Mutating a minibinder against a Death-on-curing family protein

The target is a bacterial Death-on-curing family protein.

Target sequence: MSEIVWLTSDLVQAIHAQQLKLFGGPPGLRDEGALESALGRPINRAGSGEPDLAVLTAAYAFGIAKNHPFVDGNKRAALLAFVTFLGLNEIDFFVAEAEAVLMIRGLAADQIDESGFTRWIRDNWPKT

Starting binder: MTDEEIFRYLAERIKSERRYERLARAFFRLILASDDAPEATEARRRELARKAEAFIELRRRLHR

The two are predicted to dock like this:
């Protein structure tokens, strides 16, 4: 029995700001409601009975990448958010960095749907 | 939140030292790998690796 540690808006915004600090780009939120919706997506699924962390993780990635809450850096924010969520919930998620980047780009370009992203997370779920 | 504050937050909540260390290193590697611009310079790669190691040491100090 473990309680899910959810991402907070402050944490996701801080993560986003950090990556912009390193690479540049216009800062800030484009749409605060879009961020709230993205962060609510996995919480709502868990509240409706979804127990699978892989599904919840994919919901974070999908929500941030597709809702486009930030002016810039939404793909990077989605990427860093979903790996941070797994880390907070004690999941050792091991993938090549280039593979994770390609999966996020595919999600943002509608080449990979949320179910496909979930399947990818499950395929890389730690065995132990 | 500053990057130090981010990693202090993570250090307080991630129980496994090994998992925290992996996340810290992955965080900066993922940032670098997601760059749409030309390949990062070796200086930038070293800077990000140094940041990751600094945040690994931060956790050790907090748990000392």
């Amino acid at each position: 029995m473990s309680e899910i540690v959810w991402l907070t808006s402050d944490l996701v915004q801080a993560i986003h700001a950090q990556q912009l600090k390193l690479f540049g780009g216009p800062p800030g939120l484009r749409d605060e409601g879009a961020l709230e919706s993205a962060l609510g997506r996995p919480i709502n699924r868990a509240g409706s009975g979804e127990p699978d962390l892989a599904v919840l993780t994919a919901a974070y990635a999908f929500g941030i990448a597709k809702n486009h809450p930030f002016v810039d850096g939404n793909k990077r924010a989605a990427l860093l958010a979903f790996v941070t969520f797994l880390g907070l919930n004690e999941i050792d998620f091991f993938v090549a960095e280039a593979e994770a980047v390609l999966m996020i780009r595919g999600l943002a370009a509608d080449q990979i749907d949320e179910s496909g992203f979930t399947r990818w997370i499950r395929d890389n779920w730690p065995k132990t | 939140m500053t990057d130090e504050e981010i990693f202090r937050y993570l250090a307080e909540r991630i129980k496994s030292e090994r998992r925290y260390e992996r996340l810290a290193r992955a965080f900066f590697r993922l940032i670098l790998a997601s760059d749409d611009a030309p390949e990062a310079t070796e200086a930038r790669r070293r800077e990000l690796a140094r940041k990751a190691e600094a945040f690994i040491e931060l956790r050790r100090r907090l748990h000392r």

All structures and effects on binding here are computational calls from modelled interfaces, not measurements.

1. D3P, L32E and S34A together are predicted to leave binding about the same, so the starting binder remains the current lead. Pro3 rests against target Gln18 as the aspartate did, while Glu32 drops a marginal contact with target Phe23. Ala34, in helix 2, gives up the serine's hydrogen bonds to target Arg76, which seem dispensable in this combination.

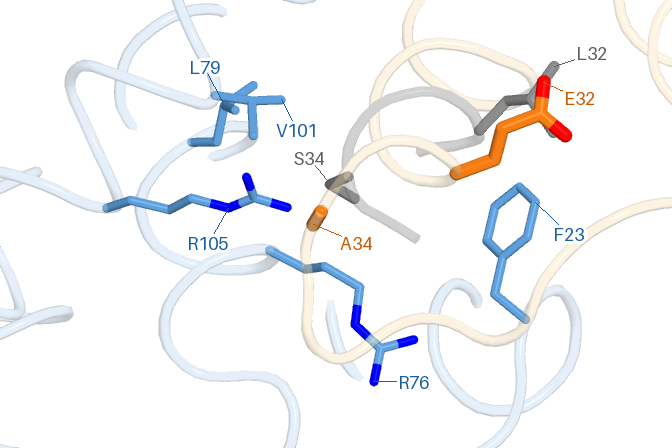
S34A and L32E near target Phe23 and Arg76, with old side chains gray, new ones orange and target residues blue. Here and below, any dashes link polar atoms that lie close in one sampled model; the description keeps to bonds found in a majority of the models.

2. R44I has a neutral predicted effect and is not kept. The helix 3 arginine only grazes target Leu22 and Phe23, and isoleucine makes no lasting contact, so there is probably little to lose.

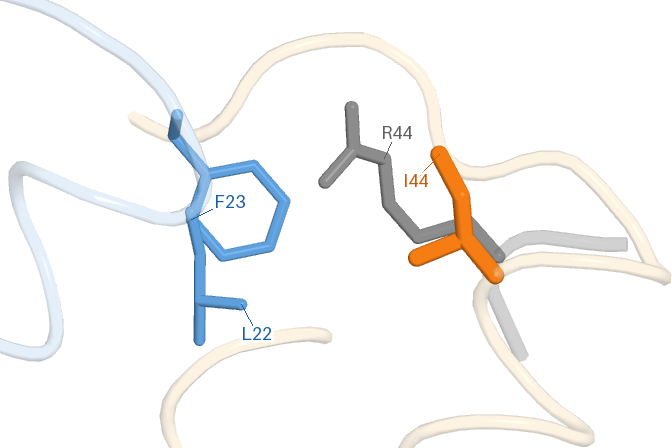
R44I with target Leu22 and Phe23.

3. K15H is expected to make little difference, and the current lead stays. The loop lysine's salt bridge to target Glu90 dwindles to a faint touch with histidine, suggesting that this charge pair contributes little.

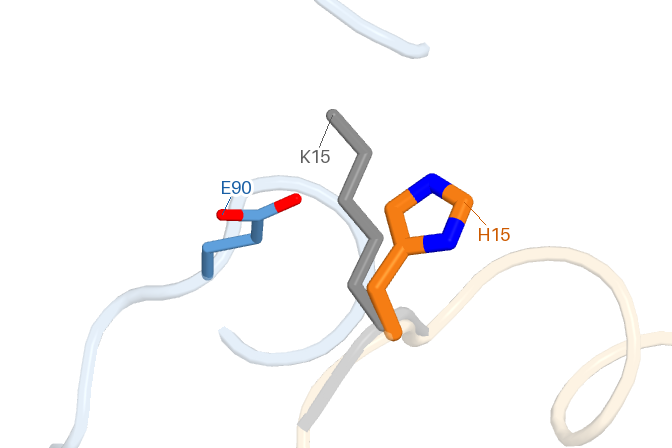
K15H beside target Glu90.

4. K15H, R29K and S34Q are predicted to be neutral and are set aside. Salt bridges to target Glu90 and Glu97 disappear, though Lys29 still lies against the latter. Gln34 hydrogen-bonds to the backbone of target Arg76 and reaches target Leu79, which may offset those losses.

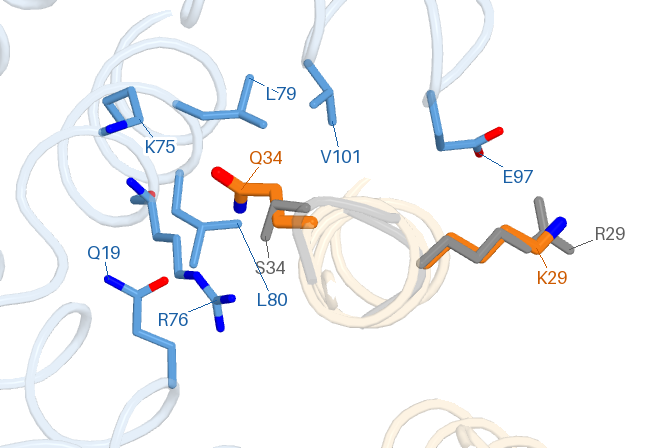
S34Q and R29K with target Arg76, Leu79 and Glu97.

5. R29S, S34F and D35E leave predicted binding essentially unchanged and are not carried forward. Ser29 replaces the salt bridge to target Glu97 with a hydrogen bond, and Glu35 stays against target Phe23. Phe34 trades hydrogen bonding for packing across target Lys75, Arg76, Leu79 and Val101, so this position appears to accept very different side chains.

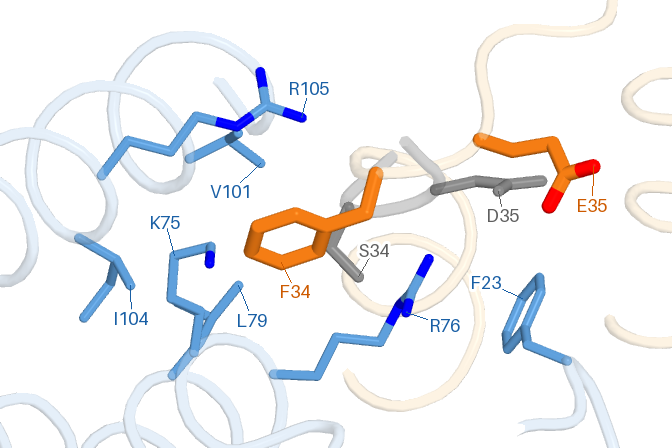
S34F and D35E with target Phe23, Lys75, Arg76, Leu79 and Val101.

6. R18G, F27I and A33R are predicted to impair binding and are dropped. Gly18 loses the salt bridge to target Asp92, as does neighboring binder Arg19. Ile27 retains target Leu80 but no longer reaches target Ile15, and Arg33 merely brushes target Glu97, where alanine sat closely. Lost charge pairing, poorer hydrophobic filling or glycine's weak helix propensity could each be responsible.

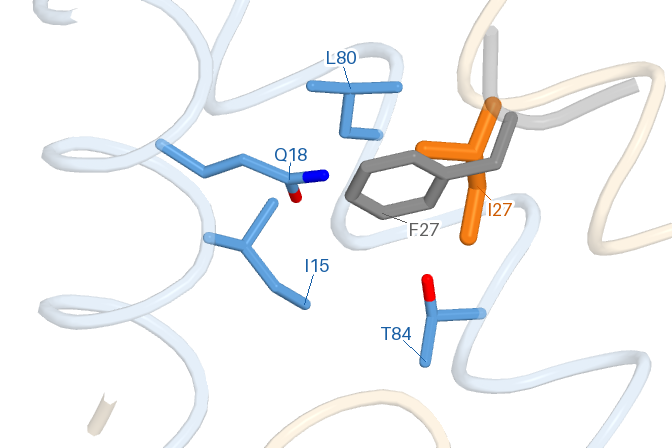
F27I with target Ile15 and Leu80.

7. L10V is expected to hurt binding, so the helix 1 leucine stays. Both side chains contact target Leu88, while binder Arg19 loses target Gly87 and binder Arg44 gains target Phe23. These contacts do not clearly explain the result; the shorter, beta-branched valine may fit less snugly or suit the helix less well.

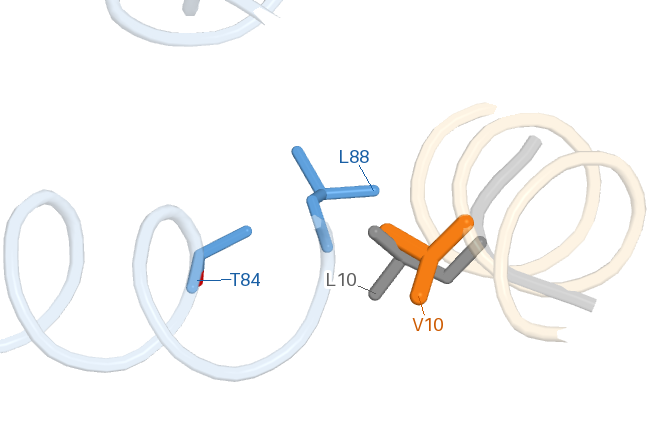
L10V near target Thr84 and Leu88.

8. For I14S with D35V, the predicted effect is negative, and neither is kept. The loop isoleucine covers target Gly87 and Leu88, whereas the small, polar serine leaves them. Val35 maintains the contact with target Phe23, although binder Ser34 loses a hydrogen bond to target Arg76. Lost hydrophobic cover is a plausible cause, but the mutations are not separated.

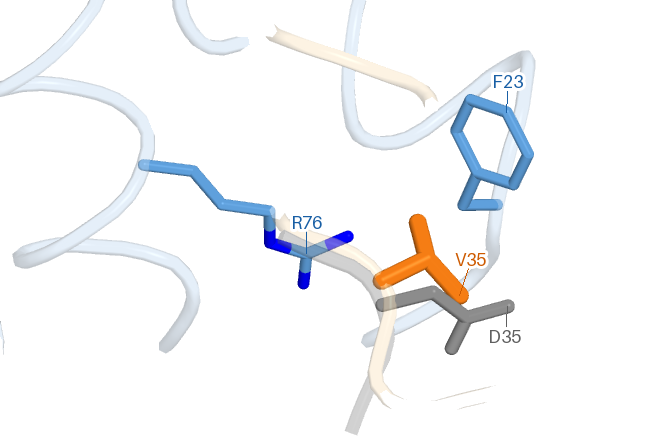
D35V with target Phe23 and Arg76.

9. A26Q is predicted to improve binding, and this variant becomes the current lead. Alanine makes no consistent contact from this spot in helix 2, but glutamine reaches the backbone of target Phe93 and hydrogen-bonds to it. Binder Asp36 also gains a salt bridge to target Arg76. The likely benefit is an amide long enough to satisfy a backbone polar group in a target loop.

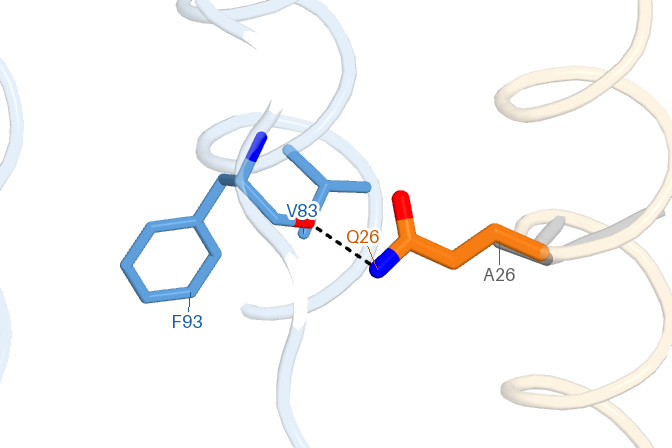
A26Q with target Val83 and Phe93.

10. F27H is expected to neither help nor hurt, so phenylalanine stays. Histidine preserves the packing with target Ile15 and Leu80 and adds a hydrogen bond to target Gln18. A flat ring seems to fit here, with the new bond perhaps compensating for lower hydrophobicity.

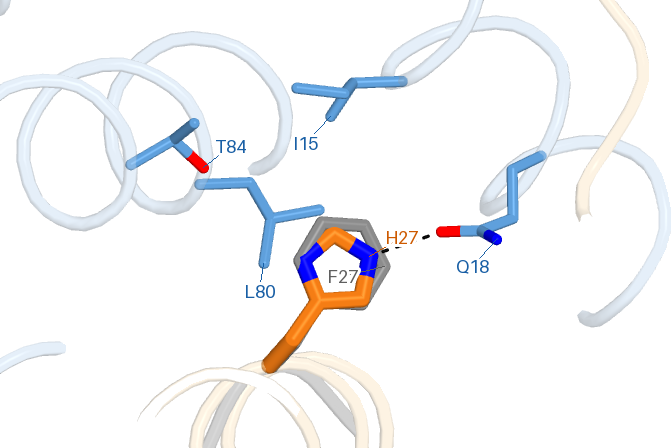
F27H with target Ile15, Gln18 and Leu80.

11. Y9Q, F27R and A33D are predicted to impair binding severely and are discarded. The variant cannot be placed reliably, so its contacts are unknown. In the current lead, Tyr9 meets target Leu11, Phe27 meets target Ile15 and Leu80, and Ala33 meets target Glu97. Arginine on a hydrophobic patch and aspartate beside a glutamate are both reasonable suspects.

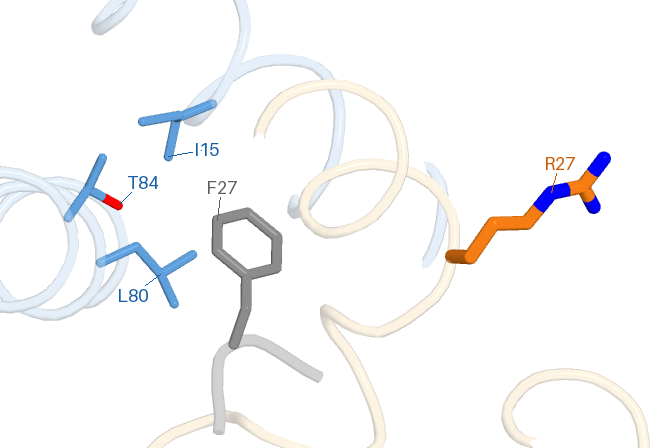
F27R overlaid on the current lead's pose, with target Ile15, Leu80 and Thr84.

12. D36I has a negative predicted effect and is not adopted. The loop aspartate forms a salt bridge with target Arg76, while isoleucine only skims target Arg105. An acidic residue probably suits this basic neighborhood better than a hydrophobic one, and a salt bridge gained between binder Arg29 and target Glu97 does not make up the difference.

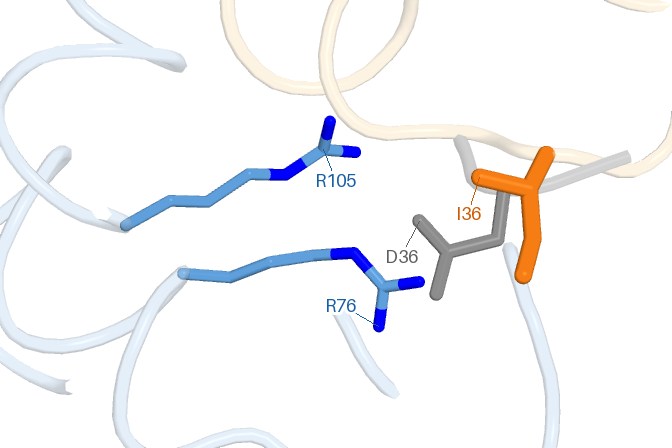
D36I near target Arg76 and Arg105.

13. D3E with D35N is expected to help binding, and both join A26Q in the current lead. Glu3 and Asn35 keep their predecessors' partners, target Gln18 and Phe23 respectively. Binder Leu48 picks up target Phe23, while binder Asp36 loses its bridge to target Arg76. The contacts offer no clear explanation, and neither mutation can take sole credit.

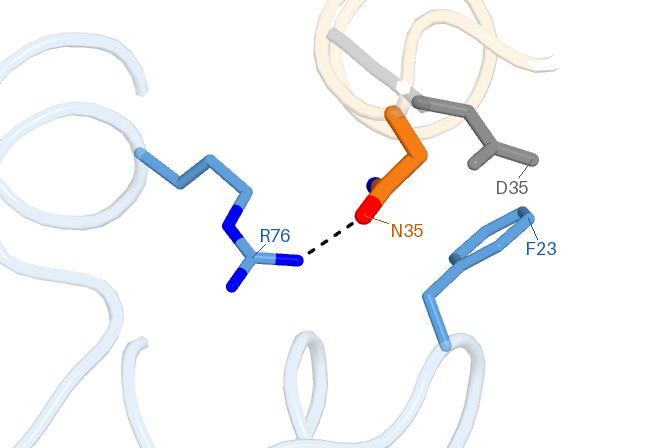
D35N with target Phe23 and Arg76.

14. The predicted effect of R19V, E21A and L48F is positive, and all are carried forward. Val19 gives up arginine's salt bridge to target Asp92 and hydrogen bond to target Glu90, but nestles against target Gly87, Glu90, Ile91 and Asp92. The backbones of binder Lys15 and Ser16 now hydrogen-bond to that glutamate, while binder Gln26 loses its bond to target Phe93. Position 21 stays off the interface, and Phe48 offers a larger surface than leucine to target Leu22 and Phe23. Closer loop seating, aromatic packing or both could explain the gain.

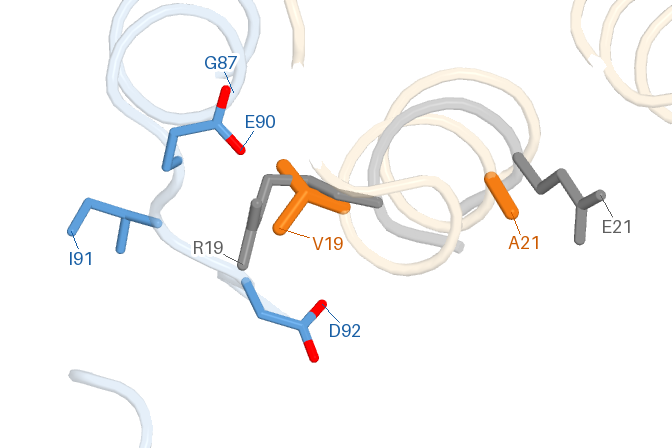
R19V and E21A with target Gly87, Glu90, Ile91 and Asp92.

15. T41S and K51R produce no appreciable predicted change, and the current lead stands. Position 41 stays clear of the target either way, and Arg51 adds only a glancing contact with target Gln18 to the lysine's faint one with target Leu22. Both helix 3 sites look peripheral.

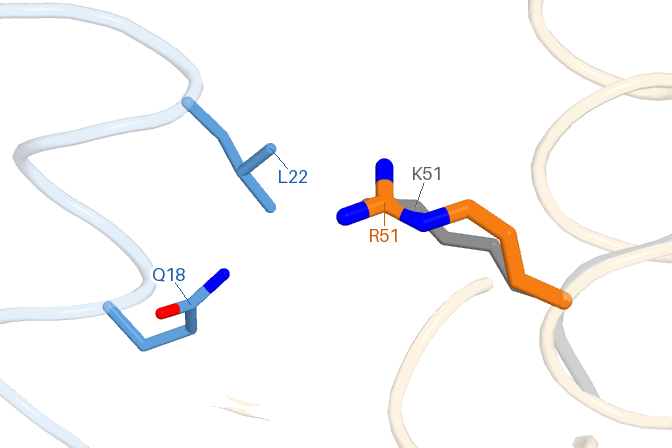
K51R near target Gln18 and Leu22.

16. K15R, S16A and K51M are expected to hurt binding greatly and are rejected. No dependable bound arrangement emerges. In the current lead, Lys15 and Ser16 hold target Glu90 through their backbones, and Lys51 hardly reaches target Leu22. Since histidine was tolerated at 15 earlier, a change in loop shape seems likelier than a strict need for lysine, but the cause is unresolved.

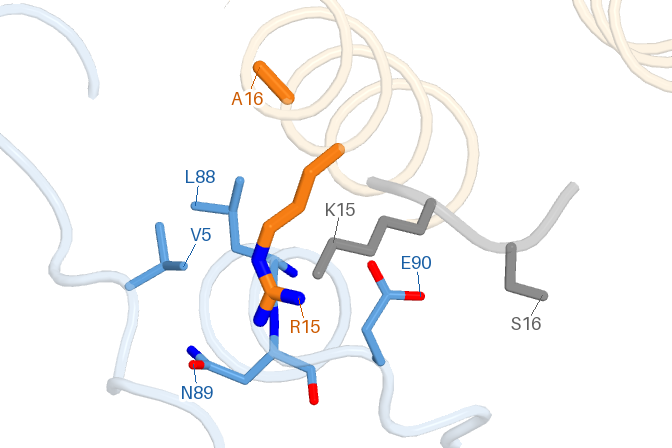
K15R and S16A overlaid on the current lead's pose, with target Leu88, Asn89 and Glu90.

17. Y9L with L30G is predicted to bind about as well as the current lead and is not kept. Leu9 retains only slight contact with target Leu11, and Gly30 loses the leucine's packing with target Leu79, Val83 and Glu97. The binder shifts and makes new contacts with target Gln18, Gln19 and Leu22, which may compensate.

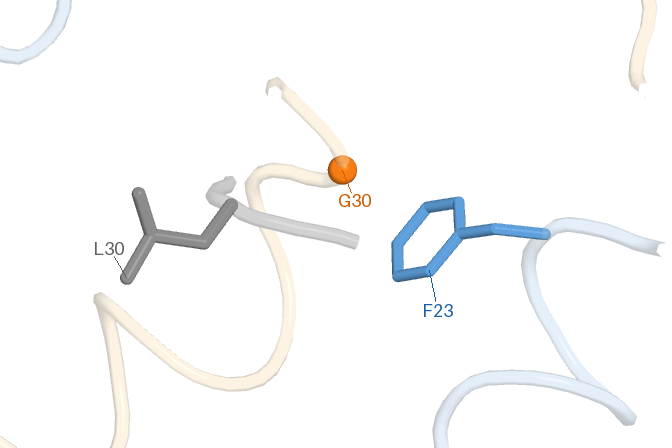
L30G near target Phe23, with the old binder overlaid on the new pose.

18. L30K is predicted to impair binding, so leucine stays. Lysine still contacts target Leu79, Val83 and Glu97 and adds a hydrogen bond to the backbone of target Val95, but binder Gln26 loses its own bond to that backbone and binder Arg22 leaves target Phe93. Given that glycine was tolerated, the cost probably comes from placing a charge by hydrophobic residues and disturbing neighbors, more than from removing leucine.

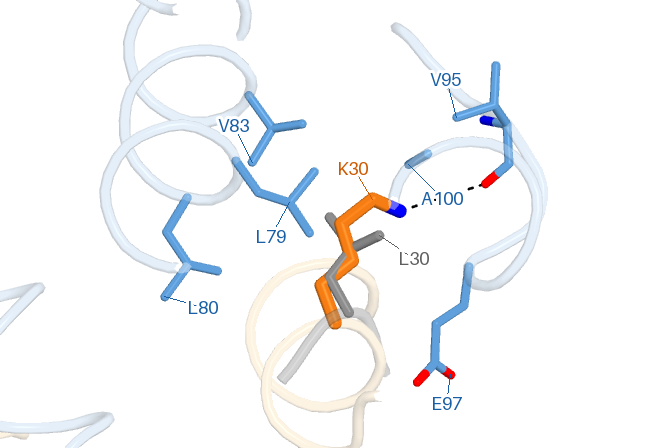
L30K with target Leu79, Val83, Val95 and Glu97.

The best design overall carries D3E, R19V, E21A, A26Q, D35N and L48F. It is predicted to bind far better than the start, with a confidently modelled interface.

Final binder: MTEEEIFRYLAERIKSERVYARLARQFFRLILASNDAPEATEARRREFARKAEAFIELRRRLHR

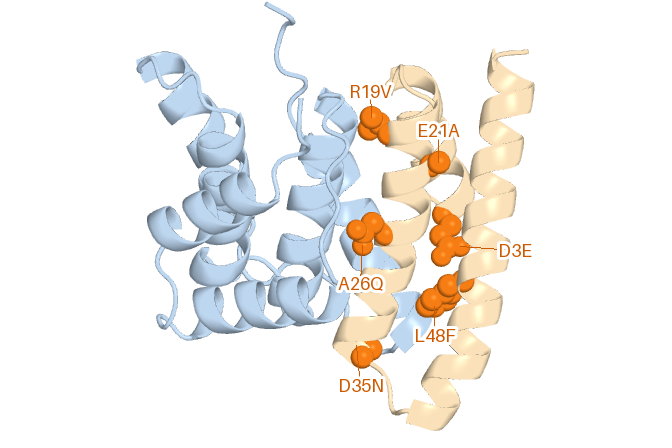
The final complex, with the target pale blue, the binder pale orange and side chains that differ from the start as orange spheres.

For this target, the predictions favor a hydrophobic face against its helices: binder Leu10 and Ile14 on target Leu88, binder Leu23 on target Val83 and Thr84, a ring at binder position 27 on target Ile15 and Leu80, and binder Ile31 and Phe48 on target Leu22 and Phe23. Binder positions 23 and 31 are never varied, so their roles rest on contacts alone.

Along the target loop from Glu90 to Val95, the predictions favor a binder with glutamine at 26 to reach the backbone, the only gain isolated to one mutation. The favored arrangement also has a compact valine at 19, arginines at 18 and 22 paired with target Asp92, and the backbone at 15 and 16 facing target Glu90. Binder positions 29 and 34 appear permissive.

The predictions disfavor shortening binder Leu10 to valine, putting lysine at 30 and replacing Asp36 with isoleucine. Less certainly, since the evidence comes from combined mutations, they also disfavor a small polar residue at 14, glycine at 18, losing the ring at 27, a charge at 33 and altering 15 and 16 together.